# Designing a minibinder against a bacterial phosphoesterase

Target sequence: MKIGILADTHDHIDNTQYFLEKFYMKDVHLVIFAGDLVSPFAISPFKKVGIPVKGVFGNNEGERELIRHKFKEVGFKIVEPPLNLKIEEEFISIFHRLPHPIPDDIDSNIIIFAHTHRREVKREGGRLLINPGEVCGWFTGEATAVILSIPDGEIEWIFKVT

Starting binder: MSELERFEELAYELKYHFRNNNLEKVKEIARKMDNGRIKEFVLYLIDNYKQYRDYLKEEGYSEEEIEKYRDRVLDYYIEFLKELLEELSQ

Structure prediction before any mutation:
């Protein structure tokens, strides 16, 4: 099963559309969104591409209730972090900011986070930690998203420069 | 004046012109920016700001509500602009 992971869109509609279309072309079954869109209209590329979305809010959504409502209207889910999922045999927790320390009640072997805008994959304490980087590309100059394959744990980076 | 103070003044100027719908002035300021990513972000904000207003109008919000929600979204965009200015001035 392939999971598409992206975050820190900051309402960059064209880049969001680009990565979601790449996910569609690569047979991604679920999109995990790790936060930071600003406006409800930024939901439009998610709706247009139509891959199921489960996500968390970031730090700066001022329209949380309207965003939550608009995601729900199209069958998608966005909640306050953490979001804990079981997908096949994998337990996945989604944060926006990675907590320090990771709470004791988090039993997941895969942690998805964002906020820093910097892509990162590391293994720590038997866990796989994934930051997809930023969709917007403005902070680092590198617009990225990532595909996670379950159960094998393979990672495929998708880049867009410009 | 410090580089940080200069960034705060630029962010304030852009916020002022956005609020007053002086979008041609925003474009003029953006075109003078030296950093390509900051320039791209500010120009992108013009389209996002217009689309957000049109979105709220289509959703049936009053003009008063549209002004309030526009100003709130603008505050988030301006805070991100400040972060970009600080990061890319290093």
């Amino acid at each position: 099963m392939k999971i598409g992971i992206l975050a820190d869109t900051h309402d960059h509609i064209d880049n969001t559309q680009y990565f979601l279309e790449k996910f569609y072309m690569k047979d991604v079954h679920l999109v995990i969104f790790a936060g930071d869109l600003v406006s409800p209209f930024a939901i439009s590329p998610f709706k247009k591409v139509g891959i199921p979305v489960k996500g968390v809010f970031g730090n700066n959504e001022g329209e949380r209730e309207l965003i939550r409502h608009k995601f729900k209207e199209v069958g998608f889910k966005i909640v306050e972090p953490p979001l804990n999922l079981k997908i096949e045999e994998e337990f996945i927790s989604i944060f926006h900011r990675l907590p320090h320390p990771i709470p004791d009640d988090i039993d997941s072997n895969i942690i998805i986070f964002a906020h820093t805008h910097r892509r990162e994959v590391k293994r720590e304490g038997g866990r796989l930690l994934i930051n997809p980087g930023e969709v917007c590309g403005w902070f680092t100059g590198e617009a990225t998203a990532v595909i996670l394959s379950i159960p094998d744990g393979e990672i495929e980076w998708i880049f867009k420069v410009t | 004046m410090s580089e940080l103070e200069r960034f705060e003044e630029l962010a304030y100027e852009l916020k002022y012109h956005f609020r007053n719908n002086n979008l041609e002035k925003v474009k003029e300021i953006a075109r003078k920016m030296d950093n390509g990513r900051i320039k791209e972000f500010v120009l992108y904000l013009i389209d996002n700001y217009k689309q957000y207003r049109d979105y709220l109008k289509e959703e049936g919000y009053s003009e008063e509500e549209i002004e309030k929600y526009r100003d709130r979204v603008l505050d988030y965009y301006i805070e991100f602009l400040k972060e970009l200015l600080e990061e890319l001035s290093q």

All structures and outcomes here are predicted by computation, and no binding was measured.

## 1. What does R37L + Y52R + F80L do to the starting design?

Result: The variant is far inferior by the score and cannot be placed reliably on the target. In the starting design, our template, Arg37 hydrogen-bonds to the backbone of target Trp138, Phe139 and Thr140, which a leucine side chain cannot do. Also gone are Tyr52, which lay against target Ser39, Pro40 and Phe41, and Phe80, against target His10, His117 and Trp138. Any of these losses could matter.

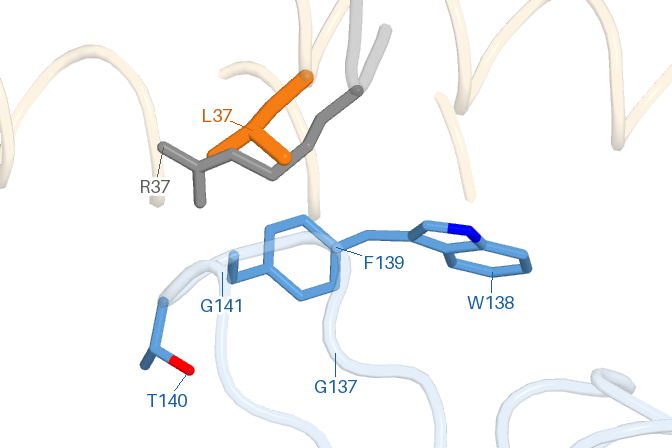
R37L beside target residues Gly137 to Gly141, with the old side chain gray, the new one orange and the target blue. The close-ups each come from a single predicted structure, whose polar contacts are dashed; some don't hold up in repeat predictions, and the text doesn't count them.

## 2. How does Q51L + Y55R fare?

Result: It is predicted to impair binding. On helix 3 of the template, Gln51 rests on target Phe41, and Tyr55 on target Pro40 and Phe41. Neither replacement keeps a steady contact, so uncovering this nonpolar patch is the likely cost.

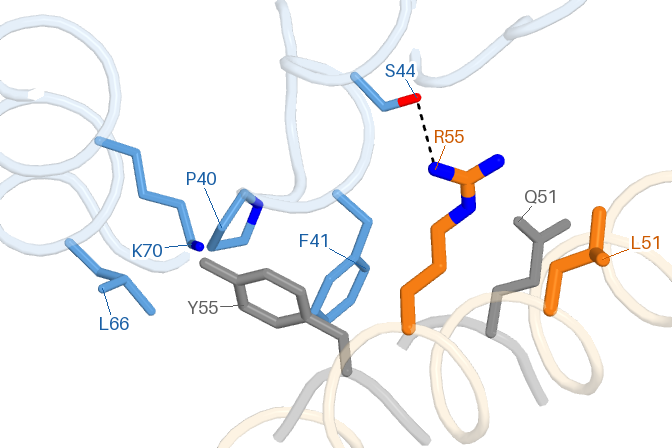
Y55R and Q51L near target Pro40 and Phe41.

## 3. What happens with R37Q + Y69N + Y77R?

Result: The combination is predicted to be very harmful, and its position on the target is uncertain. Glutamine is shorter than Arg37 and uncharged, so it may not reproduce the backbone hydrogen bonds. Helix 4 also gives up Tyr69, which touched target Glu63, and Tyr77, which hydrogen-bonded to target Asp11.

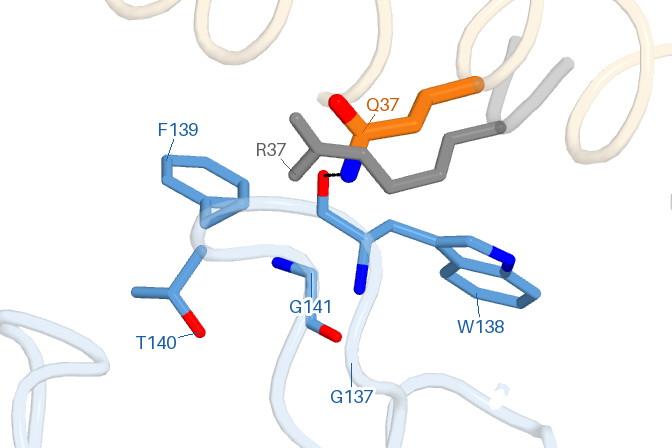
R37Q beside target Trp138, Phe139 and Thr140.

## 4. What is the effect of E40M + Q51G + Y52W?

Result: This variant scores far below the template. Binder position 40 contributes little before or after, but Gly51 loses target Phe41, and Trp52 keeps that ring while losing target Ser39 and Pro40. Arg37 also lets go of target Trp138. Glycine may destabilize helix 3, and tryptophan may fit poorly.

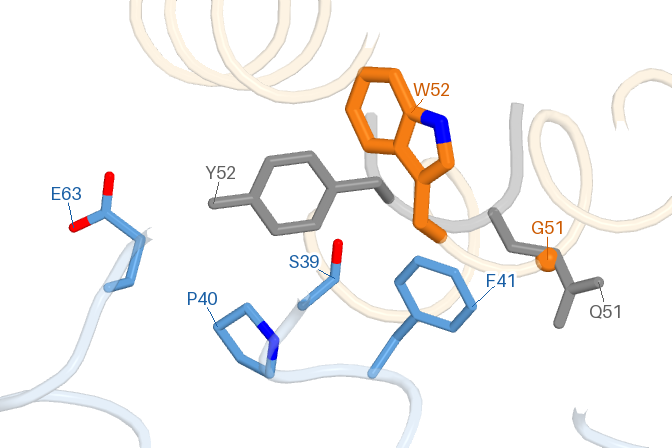
Y52W and Q51G near target Ser39, Pro40 and Phe41.

## 5. How does L84F + L88V compare with the template?

Result: It is predicted to impair binding severely. Phe84 meets target Trp138 and Phe139 as Leu84 did, Val88 loses a marginal contact with that pair, and Arg37 stops packing against target Trp138. These small shifts do not readily explain so large a drop.

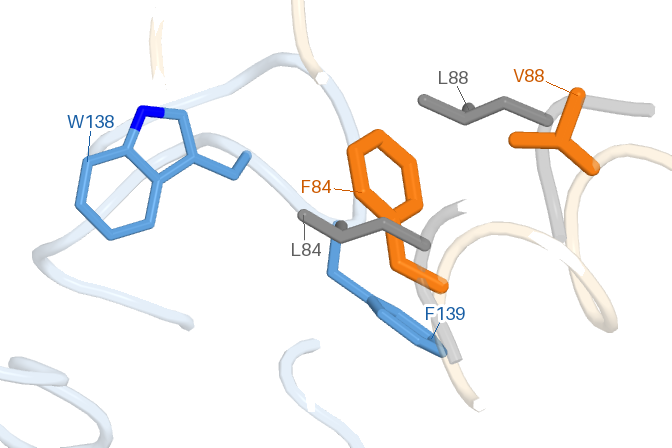
L84F and L88V beside target Trp138 and Phe139.

## 6. What follows from E40K + E59P + E83D?

Result: The variant is inferior by the score. Lys40 only grazes the target, and Asp83 settles against target Phe139. Pro59 forfeits the salt bridge from Glu59 to target Lys70 and may distort helix 3. Binder Tyr76 and Tyr77 gain hydrogen bonds to target His10, apparently too little to compensate.

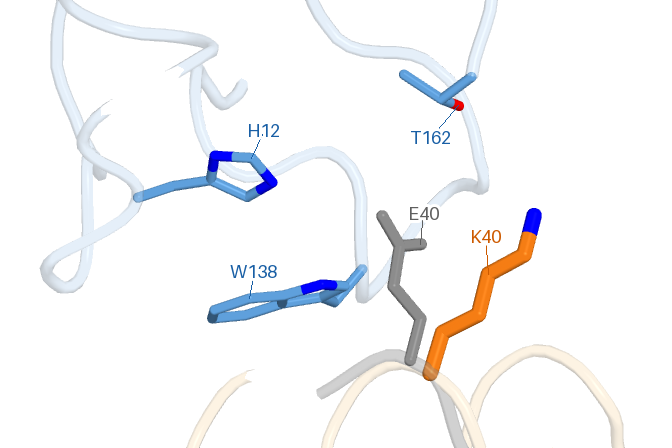
E40K with target His12, Trp138 and Thr162.

## 7. What does R37H + E40I + N48W do?

Result: It is predicted to be very harmful, and no dependable binding arrangement emerges. Histidine lacks the reach of Arg37, while bulky Trp48 replaces an asparagine that hydrogen-bonded to the backbone of target Asp11. Either could be responsible; Glu40 had little contact to lose.

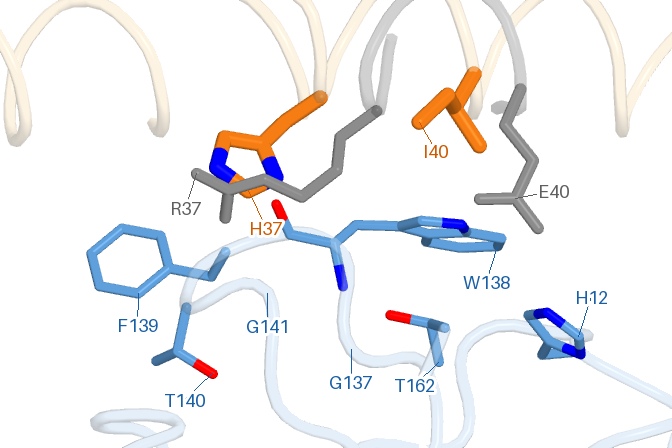
R37H and E40I near target His12 and Trp138 to Gly141.

## 8. How does R37Q + Y52E + E59I perform?

Result: The variant is far inferior by the score, with no clear placement on the target. Besides replacing Arg37, it puts a charge where Tyr52 covered target Pro40 and Phe41, and removes the acid that paired with target Lys70. These effects cannot be separated.

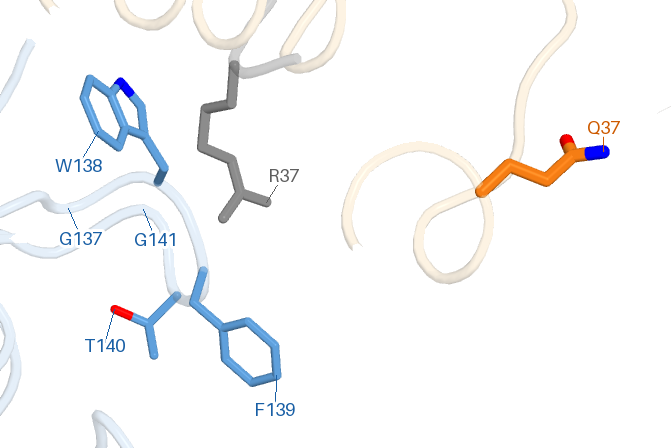
R37Q beside target Gly137 to Gly141, with the variant laid onto the template's pose.

## 9. What changes with Y61R + Y69D?

Result: The pair is predicted to impair binding. In a binder loop, Tyr61 only brushed target Leu66, whereas Arg61 forms a salt bridge with target Glu63. However, Asp69 puts a negative charge beside that same glutamate, where Tyr69 was neutral. The repulsion plausibly outweighs the gain.

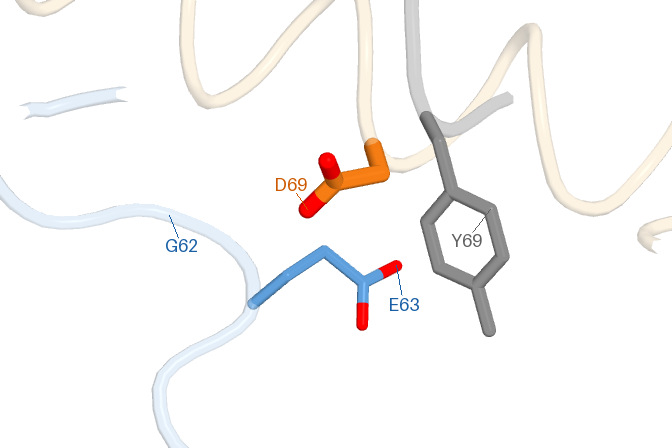
Y69D beside target Gly62 and Glu63.

## 10. Where does F41S + E59M + E87Q rank?

Result: It is inferior to the template by the score. Met59 still touches target Lys70, and Gln87 target Phe139, but the salt bridges to target Lys70 and Arg118 are gone. Ser41 offers target Trp138 less surface than the binder's phenylalanine did. Lost charge pairing and thinner packing may both contribute.

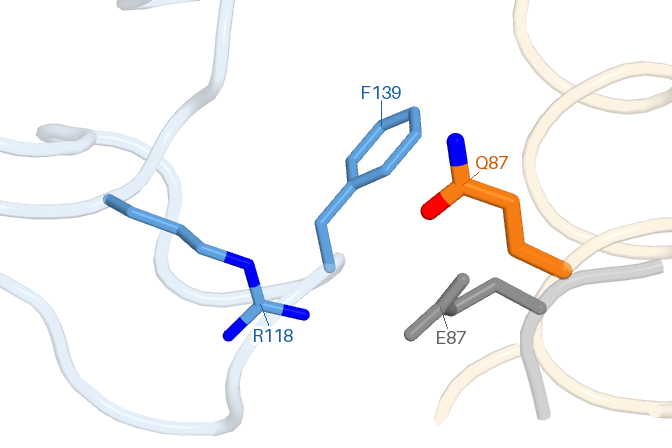
E87Q beside target Arg118 and Phe139.

## 11. What comes of F80L + L84M?

Result: These helix 4 substitutions are predicted to be harmful. Met84 keeps the contacts of Leu84 with target Trp138 and Phe139. Leu80 lies against that pair too, but no longer reaches target His10 and His117, suggesting that the histidines favor the larger, flat ring of Phe80.

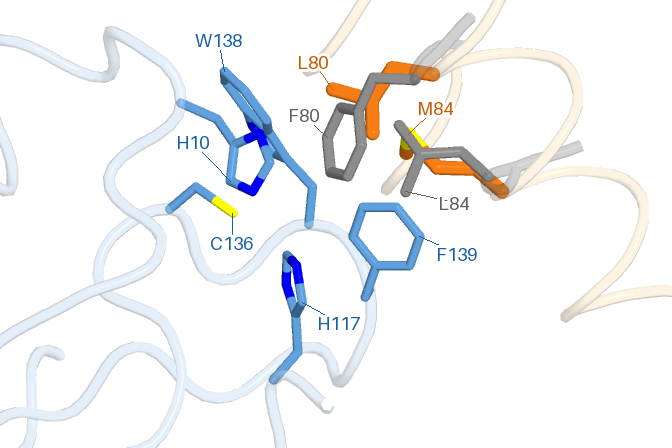
F80L and L84M among target His10, His117, Trp138 and Phe139.

## 12. How does F41K + Y44S + E87W turn out?

Result: The variant is predicted to impair binding greatly. Tyr44 lay against target His12 and Trp138 and hydrogen-bonded to the backbone of target Ile13 and Asp14; Ser44 merely skims the tryptophan. Lys41 still touches target Trp138, while Trp87 trades the salt bridge with target Arg118 for packing and a hydrogen bond to the target Phe139 backbone. Losing both binder rings near target Trp138 probably hurts.

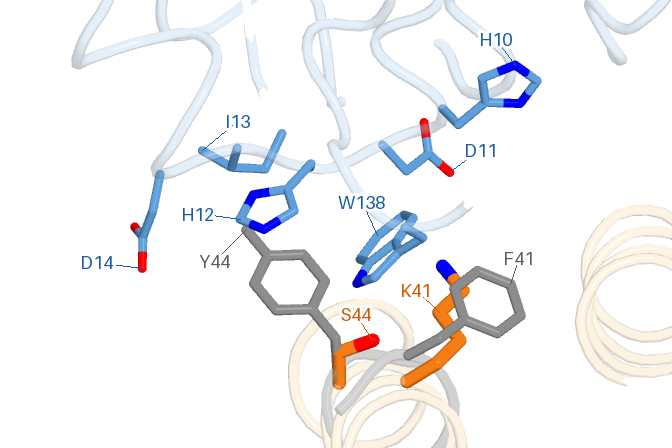
Y44S and F41K near target His10 to Asp14 and Trp138.

## 13. What is the outcome of F41Q + Q51S + Y55R?

Result: It is far inferior by the score, and the model finds no convincing way to dock it. The substitutions remove the binder's Phe41 ring from target Trp138 and replace Gln51 and Tyr55, which covered the target's own Phe41. Polar side chains probably serve these aromatic surfaces less well than rings do.

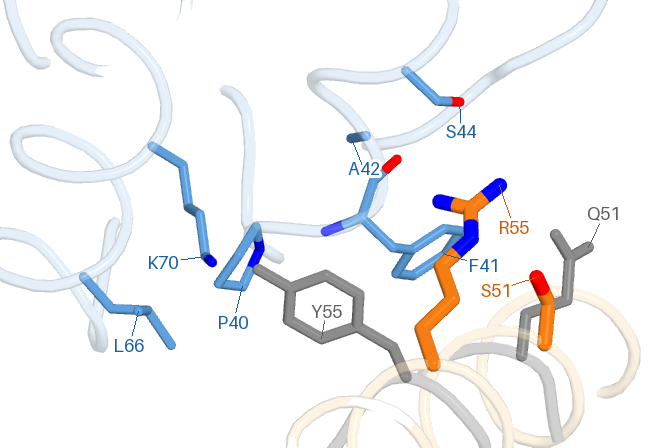
Y55R and Q51S near target Pro40 and Phe41, with the variant laid onto the template's pose.

## 14. What does F41V + Y44A do?

Result: It is predicted to be harmful. Both smaller side chains still touch target Trp138, but Ala44 loses the tyrosine's contacts with target His12, Ile13 and Asp14. Arg37 also slips from target Thr140 and Gly141, and Phe80 from target His117. Nonpolar character without bulk seems insufficient here.

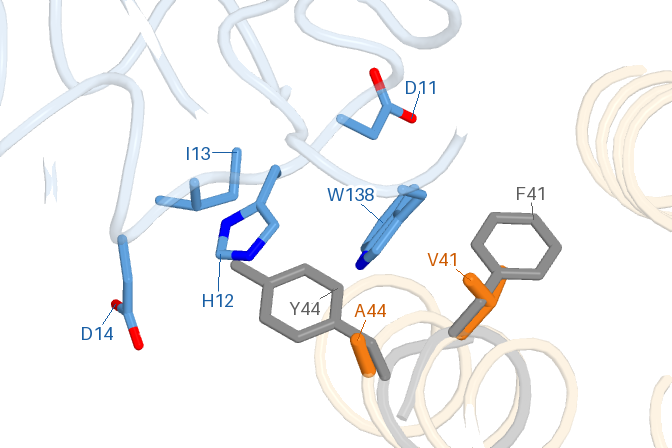
Y44A and F41V near target His12, Ile13, Asp14 and Trp138.

## 15. How does L23F + Y44F + Y77N fare?

Result: The variant is superior by the score and becomes the template. Phe44 lacks the tyrosine's hydrogen bonds but packs against target Asp11, His12 and Trp138, suggesting that the ring matters more than the hydroxyl. Asn77 gives up the hydrogen bond to target Asp11, while Asn48 switches from that residue's backbone to its side chain. Binder position 23, on helix 2, has no steady target contact before or after. No single substitution can be credited.

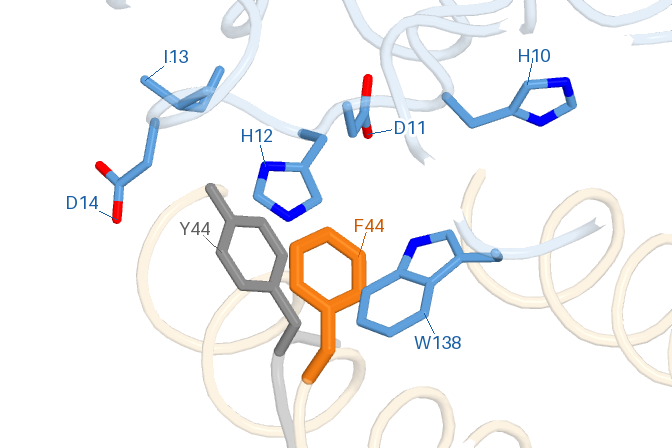
Y44F beside target Asp11, His12 and Trp138.

## 16. What happens with F41Y + Y69H?

Result: The pair is predicted to improve binding over the new template and is kept. Tyr41 preserves a ring against target Trp138. His69 touches target Glu63 as Tyr69 did and adds a hydrogen bond to it. Tyr52 now bonds to that glutamate too, and Val73 meets target Val38. Better pairing of the acid may explain the gain, though Tyr41 could contribute.

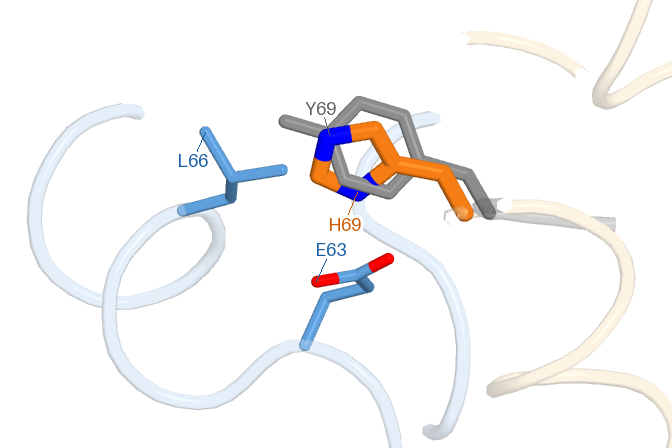
Y69H beside target Glu63 and Leu66.

## What does this target want from a binder?

The best design is variant 16, which carries L23F + F41Y + Y44F + Y69H + Y77N. It is far superior to the start by the score, and its interface is predicted with confidence.

Final binder: MSELERFEELAYELKYHFRNNNFEKVKEIARKMDNGRIKEYVLFLIDNYKQYRDYLKEEGYSEEEIEKHRDRVLDYNIEFLKELLEELSQ

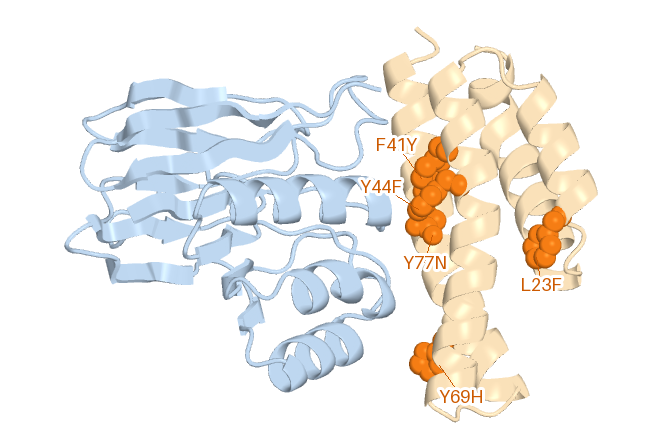
The final complex, with the target pale blue, the binder pale orange and the side chains that differ from the start as orange spheres.

Since substitutions were always combined, preferences at single positions are inferred. Around target Trp138 and Phe139, the predictions favor arginine at binder position 37 to bond with the backbone, aromatic rings at 41 and 44, and leucine at 84. They favor Phe80 against target His10 and His117, and Gln51, Tyr52 and Tyr55 over the patch formed by target Pro40 and Phe41. Binder Tyr76 stays against target Asn60 to Gly62, though it was never varied.

The target's charged residues appear to want matching partners: Glu59 for target Lys70, Glu87 for target Arg118, Asn48 for target Asp11, and hydrogen-bond donors such as Tyr52, His69 and Arg72 for target Glu63.

The predictions argue against replacing Arg37, shrinking the binder's rings at 41, 44 or 80, putting charges at 52 or 55, placing an acid beside target Glu63, or introducing glycine or proline into helix 3.